User: The target is the bacterial MmcQ-like protein, and the binder is a nanobody. Both chains are numbered sequentially from 1.
Target sequence: MTKRQLINYCLEHYDCILDYPFDEVTAVMKLTANQKMFALIAERNESVYINLKCNPDEALILRDQFGCITEGYHMNKKHWNTVIQDGDVPFELVQTMMDNSYDLVKPKMKK
Starting nanobody sequence: QVQLQESGGGLVQAGGSLRLSCAASGNIDISGINGWYRQAPGKEREFVAAIFGDGVTNYADSVKGRFTISRDNAKNTVYLQMNSLKPEDTAVYYCASDALEYWGQGTQVTVSS

Structure prediction before any mutation:
Amino acid sequence: MTKRQLINYCLEHYDCILDYPFDEVTAVMKLTANQKMFALIAERNESVYINLKCNPDEALILRDQFGCITEGYHMNKKHWNTVIQDGDVPFELVQTMMDNSYDLVKPKMKK
Amino acid sequence: QVQLQESGGGLVQAGGSLRLSCAASGNIDISGINGWYRQAPGKEREFVAAIFGDGVTNYADSVKGRFTISRDNAKNTVYLQMNSLKPEDTAVYYCASDALEYWGQGTQVTVSS
């Protein structure tokens, strides 16, 4: 998927906004409810990548299973993964990782 | 609990210099993207500068060539060197770290004409 397609997917499927808090090209998807980042979408070496929050143990497993999943570029390496979009990762896996990142960042339910 | 602490603000004449520091408490990871933002009275917070995990920097056009962001990992501290200050730079300056999750309380910079 392209950078625009990933951004549009997030805007359609999550209650979030698009922001550019660091430069003109590094897209950040923030939850509307708490303004916290759950996705960072940018380009590196002409490839699109998405950074997603992940439980640390699950992050290590995913990096071991998929060559296109690495430590988060420019992020806390314990809690963030990078998924490179011109790897062989199925989009269904990327969707699952986006869902998990959103759930990790969203406010906890009170009652 | 753990937070970012800005210091180095104050009153300075136009053309002067200030160096802002943002000291992170031990749990905050400053090895990723860190940024400086500012807010003047009656205006929205605006971007000033960012430093990425690989050391690449970006600046707002209004501060390019005058401001320099840097990081000292050993001291767990991010800096903003501000040279050739203008009255338009007057604002509260905030630092942010760790995917914008942590923010400082701000430090006032006032530039007199």
The structures and the changes in binding discussed here are all computed; nobody has measured them.

In the first step, the substitution is L100→Y, in CDR3. What does L100 do, and how does tyrosine fare?

Expert: L100 rests its greasy side chain against P21 and F22 of the target. Swapping it is expected to hurt badly. The model finds no placement for Y100 that it trusts, so there are no new contacts to read. Perhaps a larger side chain with a polar hydroxyl suits this oily spot less well than leucine does. The starting design remains the running best.

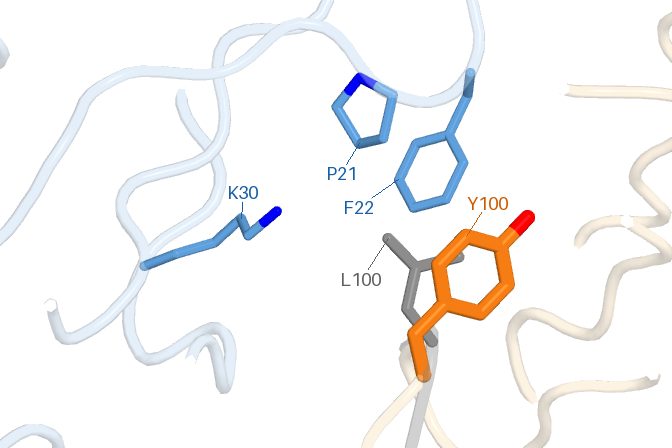
L100→Y in close-up, with the old side chain in gray, the new one in orange and target residues P21, F22 and K30 in blue. Each close-up shows one of several predicted models, with close polar atoms joined by dashes; some don't hold up in repeat predictions, and the text doesn't count them.

User: Next is G53→N, in CDR2. What is at stake there?

Expert: G53 has no side chain, but its backbone hydrogen-bonds to the target's H74. Asparagine is expected to hurt, though not drastically. N53 keeps that backbone bond, adds one from its side chain to the backbone of H74, and also touches Y73. Meanwhile the neighboring binder residue D54 loses its contact with H74, which may be part of the cost. The substitution is dropped.

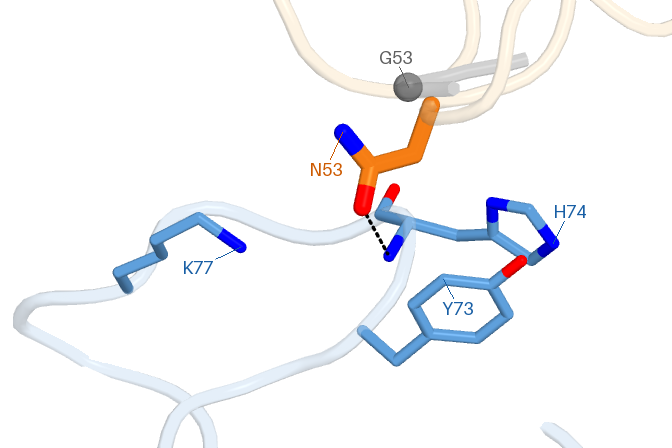
G53→N beside target residues Y73, H74 and K77.

User: The following step tries A99→I in CDR3. Does a bigger greasy residue suit that position?

Expert: A99 makes one small contact, with the target's M75. The prediction goes against isoleucine: it is expected to hurt. Yet I99 touches more of the target than alanine did, reaching F22, M37, M75 and W80. The contacts therefore don't explain the result, though crowding from the added bulk is one possibility. The starting design still stands.

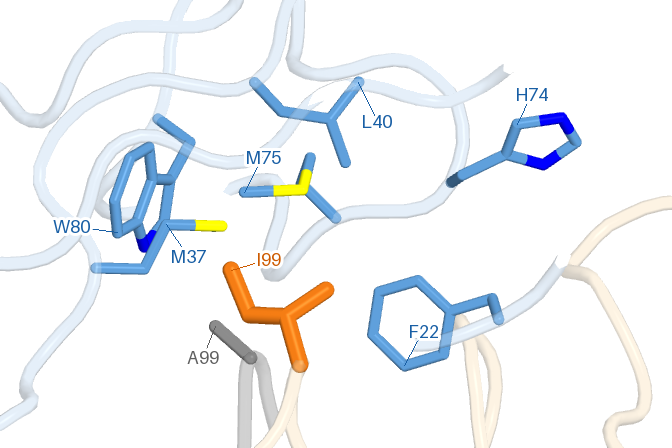
A99→I among target residues F22, M37, L40, H74, M75 and W80.

User: What about D98→N, one position earlier in CDR3?

Expert: D98 sits at the edge of the interface, with only a faint contact to the target's N76. Here the substitution is expected to help, so N98 is carried forward in a new running best. Its side chain hydrogen-bonds to the backbone of N76 and lies against M75 and N76. Nearby, the binder's A99 now also meets F22, and its E101 hydrogen-bonds to W80. A likely reason is that a neutral amide suits this polar, uncharged neighbor better than an acid does.

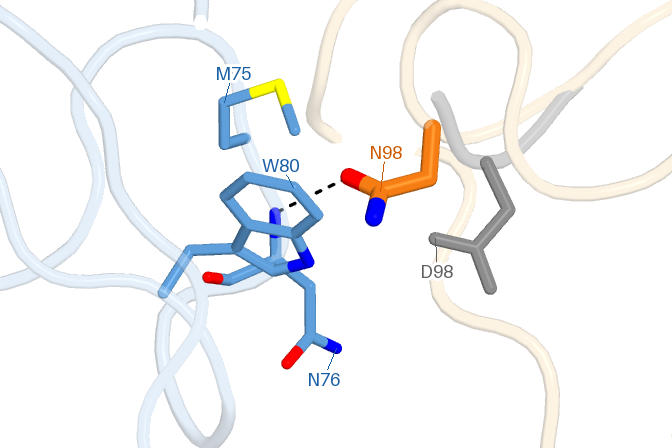
D98→N near target residues M75, N76 and W80.

User: With N98 in place, A50→T in CDR2 comes up. How does that look?

Expert: A50 is a small residue lying against the ring of the target's F22. Threonine is expected to hurt. It keeps the contact with F22 and even gains a side-chain hydrogen bond to that residue's backbone, so the new bond doesn't pay for the change. Threonine's extra size may be the problem in a snug spot. A50 stays.

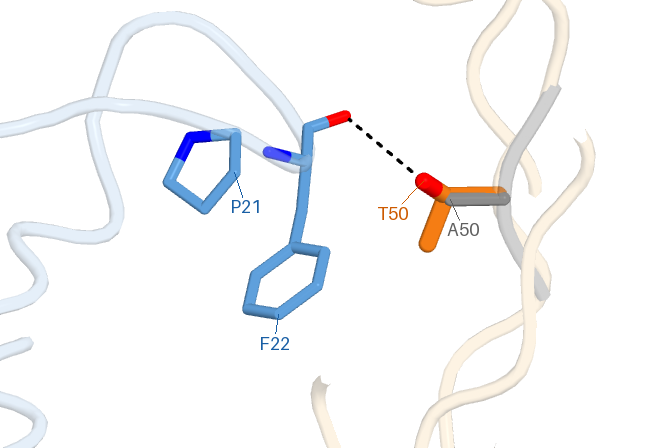
A50→T against target residues P21 and F22.

User: Then two CDR2 substitutions arrive together, D54→N + N58→Y. What do those residues contribute?

Expert: D54 lies against the target's H74, while the side chain of N58 hydrogen-bonds to the backbone of F22. Changing both is expected to hurt a great deal. Neither N54 nor Y58 gets a placement the model is sure of. Tyrosine is much larger than asparagine and may not fit where N58 made its bond, but the pair can't show which substitution does the damage. The running best is unchanged.

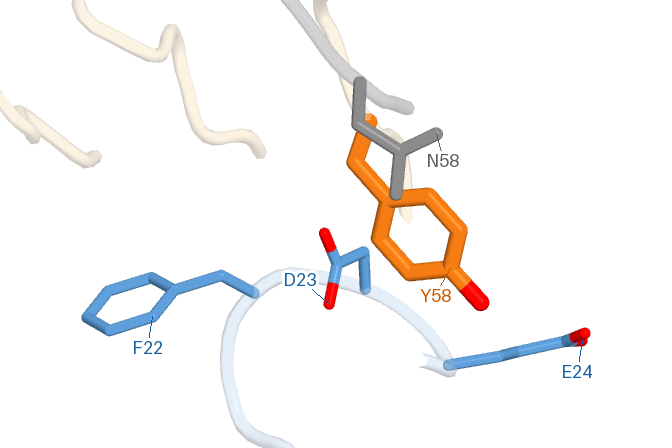
N58→Y, one of the paired substitutions, near target residues F22, D23 and E24.

User: Another pair follows: I33→M + D54→G, in CDR1 and CDR2. What happens?

Expert: I33 is a busy residue. Its side chain touches the target's F22 and H74, and its backbone pairs with the backbone of H74. D54 leans on H74 too. For this pair, a severe loss is predicted; together the two are expected to hurt far more than a mild swap would. The model can't place M33 or G54 with confidence. Glycine removes the whole acidic side chain, which may matter, but the blame can't be divided. Both original residues stay.

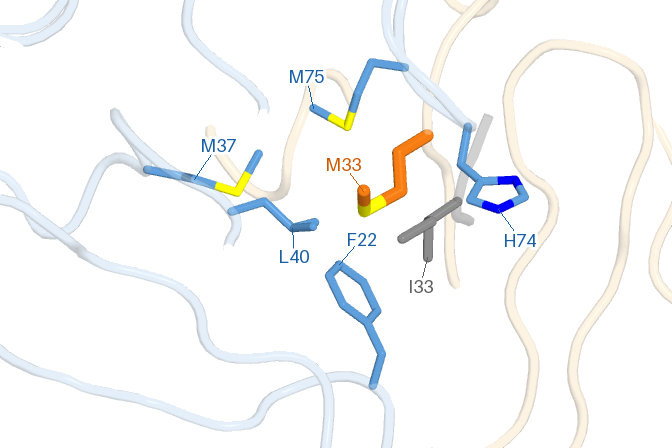
I33→M, one of the paired substitutions, among target residues F22, M37, L40, H74 and M75.

User: Position 50 returns with A50→F. Could an aromatic ring do better against F22?

Expert: A50 still has just its small contact with the target's F22. Phenylalanine is expected to hurt badly, more than threonine did at the same position. No trustworthy placement emerges for F50. Size is again the likely reason, since a full ring needs far more room than alanine's methyl group. The running best keeps A50.

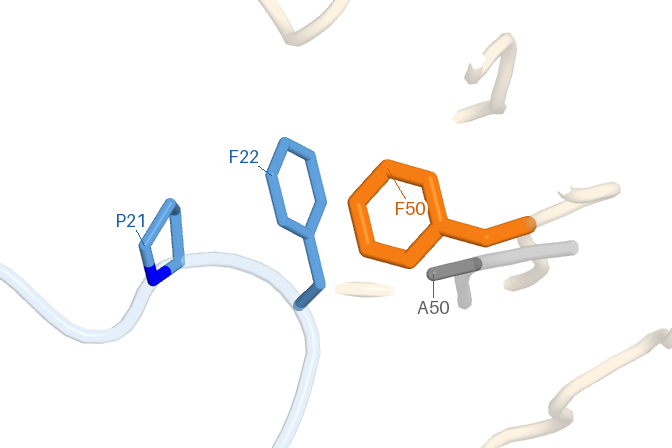
A50→F against target residues P21 and F22.

User: Now G53→A + A99→Q, one in CDR2 and one in CDR3. Do they work together?

Expert: G53 offers its backbone bond to the target's H74, and A99 now touches F22, M37 and M75. The combination is expected to hurt. The nanobody shifts on the target. A53 keeps a backbone bond with H74 and gains M75, but Q99 loses F22. Elsewhere in the binder, I33 gives up H74 for M75, and N98 loses its bond to the backbone of N76. D54 does gain a hydrogen bond to H74, and E101 touches K36. The lost contacts may outweigh the gains, but neither substitution can be singled out. Nothing is carried forward.

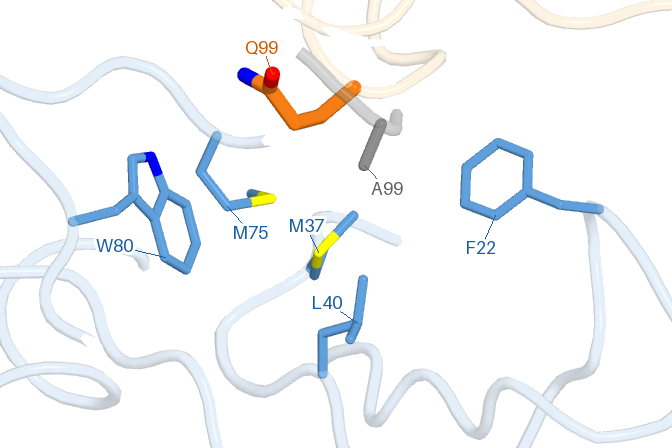
A99→Q, one of the paired substitutions, among target residues F22, M37, L40, M75 and W80.

User: D54→L now appears on its own. Can a greasy side chain replace the acid?

Expert: D54 is the acidic CDR2 residue lying against the target's H74. Leucine there is expected to hurt severely, and the model reaches no reliable placement for L54. The swap gives up both charge and polarity beside a polar histidine, which is a plausible reason. D54 remains.

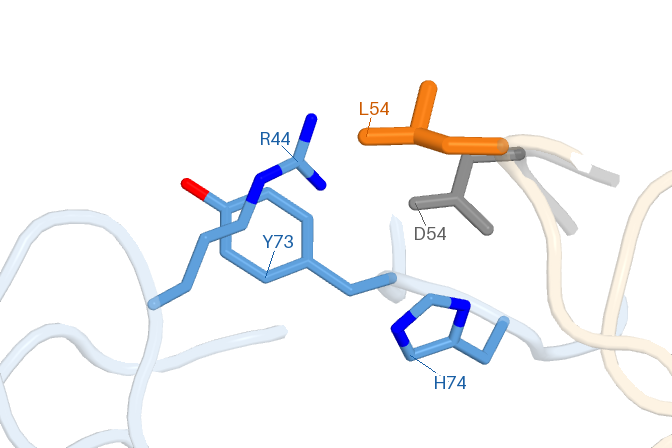
D54→L near target residues R44, Y73 and H74.

User: The next step moves to CDR1 with D29→T. Is D29 important?

Expert: It doesn't look important, as D29 only grazes the target's N76 and K77. Even so, threonine is expected to hurt badly. T29 makes no lasting contact with the target, but so little was there to lose that the contacts don't explain such a large drop. The running best keeps D29.

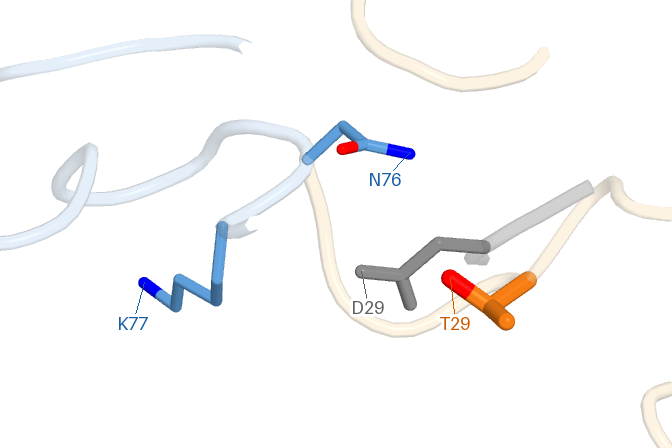
D29→T near target residues N76 and K77.

User: What does I33→E + N98→T do, with one substitution in CDR1 and the other in CDR3?

Expert: I33 touches the target's F22 and H74 and shares a backbone bond with H74. N98 bonds through its side chain to the backbone of N76 and lies against M75. Replacing both is expected to hurt greatly. Neither E33 nor T98 is placed with any certainty. A charged glutamate beside the greasy F22 is a likely liability, but the share due to T98 can't be separated. The running best holds.

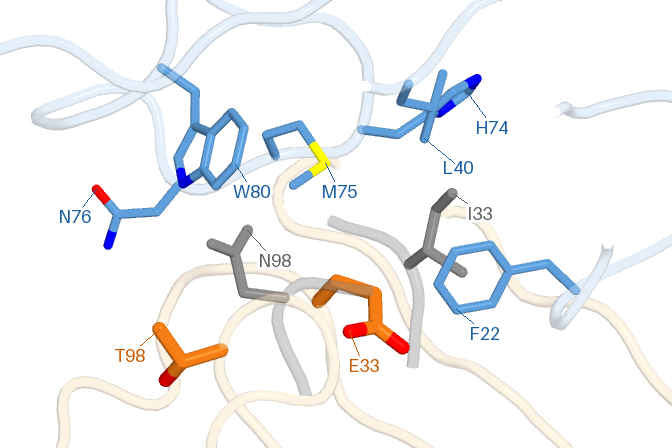
I33→E + N98→T among target residues F22, L40, H74, M75, N76 and W80.

User: Two neighbors in CDR3 change next, L100→G + E101→D. How much rides on them?

Expert: L100 covers the target's P21 and F22. E101 forms a salt bridge with K53 and a hydrogen bond to W80. The pair is expected to hurt heavily. G100 comes only faintly near Q35, while D101 leaves K53 and W80, touches K36 and bonds to the backbone of M37. The whole binder shifts, and I33 trades H74 for M75. Glycine has no side chain to cover the greasy patch, which probably contributes, but the effect of the shorter acid isn't isolated. Neither substitution is kept.

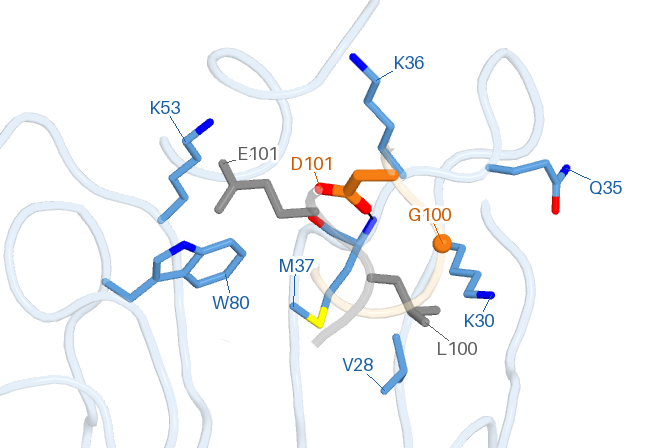
L100→G + E101→D among target residues V28, K30, Q35, K36, M37, K53 and W80.

User: Back in CDR1, the step is D29→S + G32→T. What should one expect from these two?

Expert: Both positions are marginal: D29 grazes the target's N76 and K77, and G32 grazes H74 and M75. Together, the substitutions are expected to help, and both join N98 in the new running best. S29 has no lasting contact, whereas T32 now lies firmly against H74 and M75. That added side-chain contact is a reasonable explanation, though the two substitutions were never tried apart.

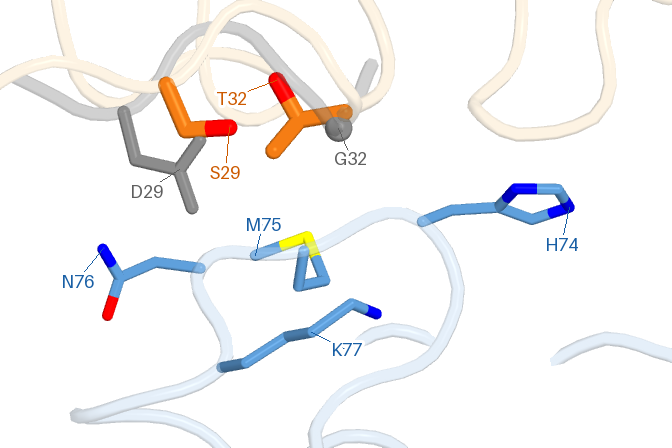
D29→S + G32→T near target residues H74, M75, N76 and K77.

User: From that design, A50→L + E101→R is tried. What do the old residues hold?

Expert: A50 touches the target's F22, and E101 holds K53 by a salt bridge and W80 by a hydrogen bond. The predicted result is a large loss: the pair is expected to hurt badly. The model settles on no dependable position for L50 or R101. Arginine would bring a positive charge toward the positively charged K53, a likely source of repulsion, but L50 may share the blame. The running best is untouched.

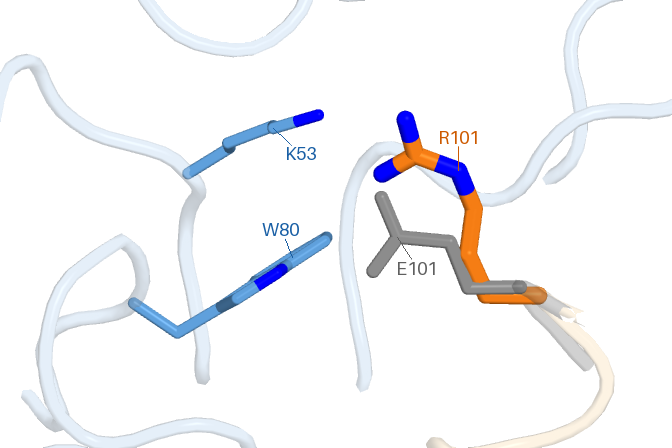
E101→R, one of the paired substitutions, laid onto the earlier design's pose near target residues K53 and W80.

User: And I33→L + F52→Y, two close relatives of the original residues?

Expert: I33 touches the target's F22 and H74 and shares the backbone bond with H74, while F52 in CDR2 lies against the same two residues. Even these gentle swaps are expected to hurt, though less than the most damaging steps. L33 keeps the backbone bond and F22 but loses its side-chain contact with H74. Y52 gains a hydrogen bond to D23 and keeps H74, but no longer covers F22. Thinner cover over F22 and H74 may be the reason, with the two effects unseparated.

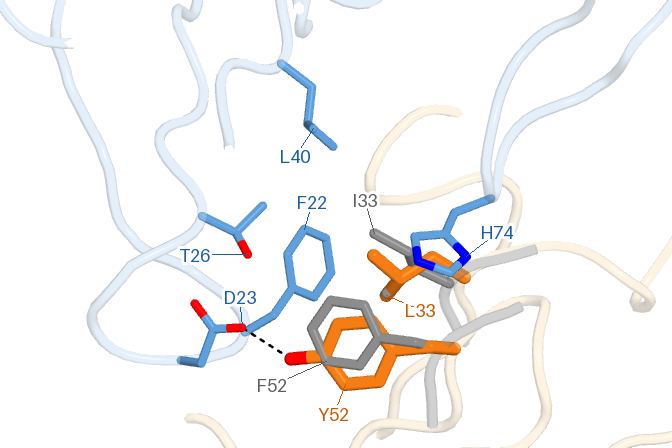
I33→L + F52→Y among target residues F22, D23, T26, L40 and H74.

User: Which design is the overall best, then?

Expert: It is the one carrying D98→N, D29→S and G32→T, predicted to bind far better than the start, with a confidently modelled interface.
Final nanobody sequence: QVQLQESGGGLVQAGGSLRLSCAASGNISISTINGWYRQAPGKEREFVAAIFGDGVTNYADSVKGRFTISRDNAKNTVYLQMNSLKPEDTAVYYCASNALEYWGQGTQVTVSS

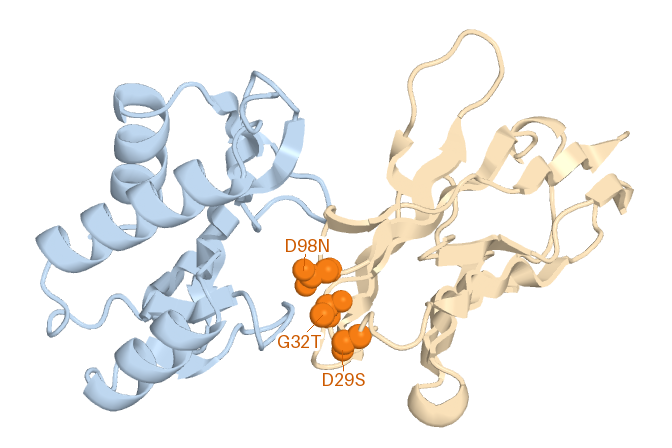
The whole final complex, with the target in pale blue, the binder in pale orange and the side chains that differ from the start as orange spheres.

User: What does this target want from a binder?

Expert: The predictions favor close, greasy cover over F22, with H74 gripped beside it. Leucine at 100, isoleucine at 33 and phenylalanine at 52 supply much of that cover. Tyrosine at 100 is expected to hurt on its own; the alternatives at 33 and 52 were tried only in pairs, so those lessons are softer.

Small residues are favored at 50 and 99. Threonine and phenylalanine at 50, and isoleucine at 99, each look harmful alone, even where contacts increase. Glycine at 53 also looks best left alone.

Polar positions need the right group. Aspartate at 54 is favored beside H74, and leucine there should be avoided. Asparagine at 98 is favored over aspartate near N76. Asparagine at 58 and glutamate at 101, which pairs with K53, appear worth keeping, though their replacements were never tested singly.

At the CDR1 edge, serine at 29 with threonine at 32 is favored as a pair, while threonine at 29 alone is not. The broad lesson is that more contacts don't guarantee better predicted binding: fit and chemistry have to agree.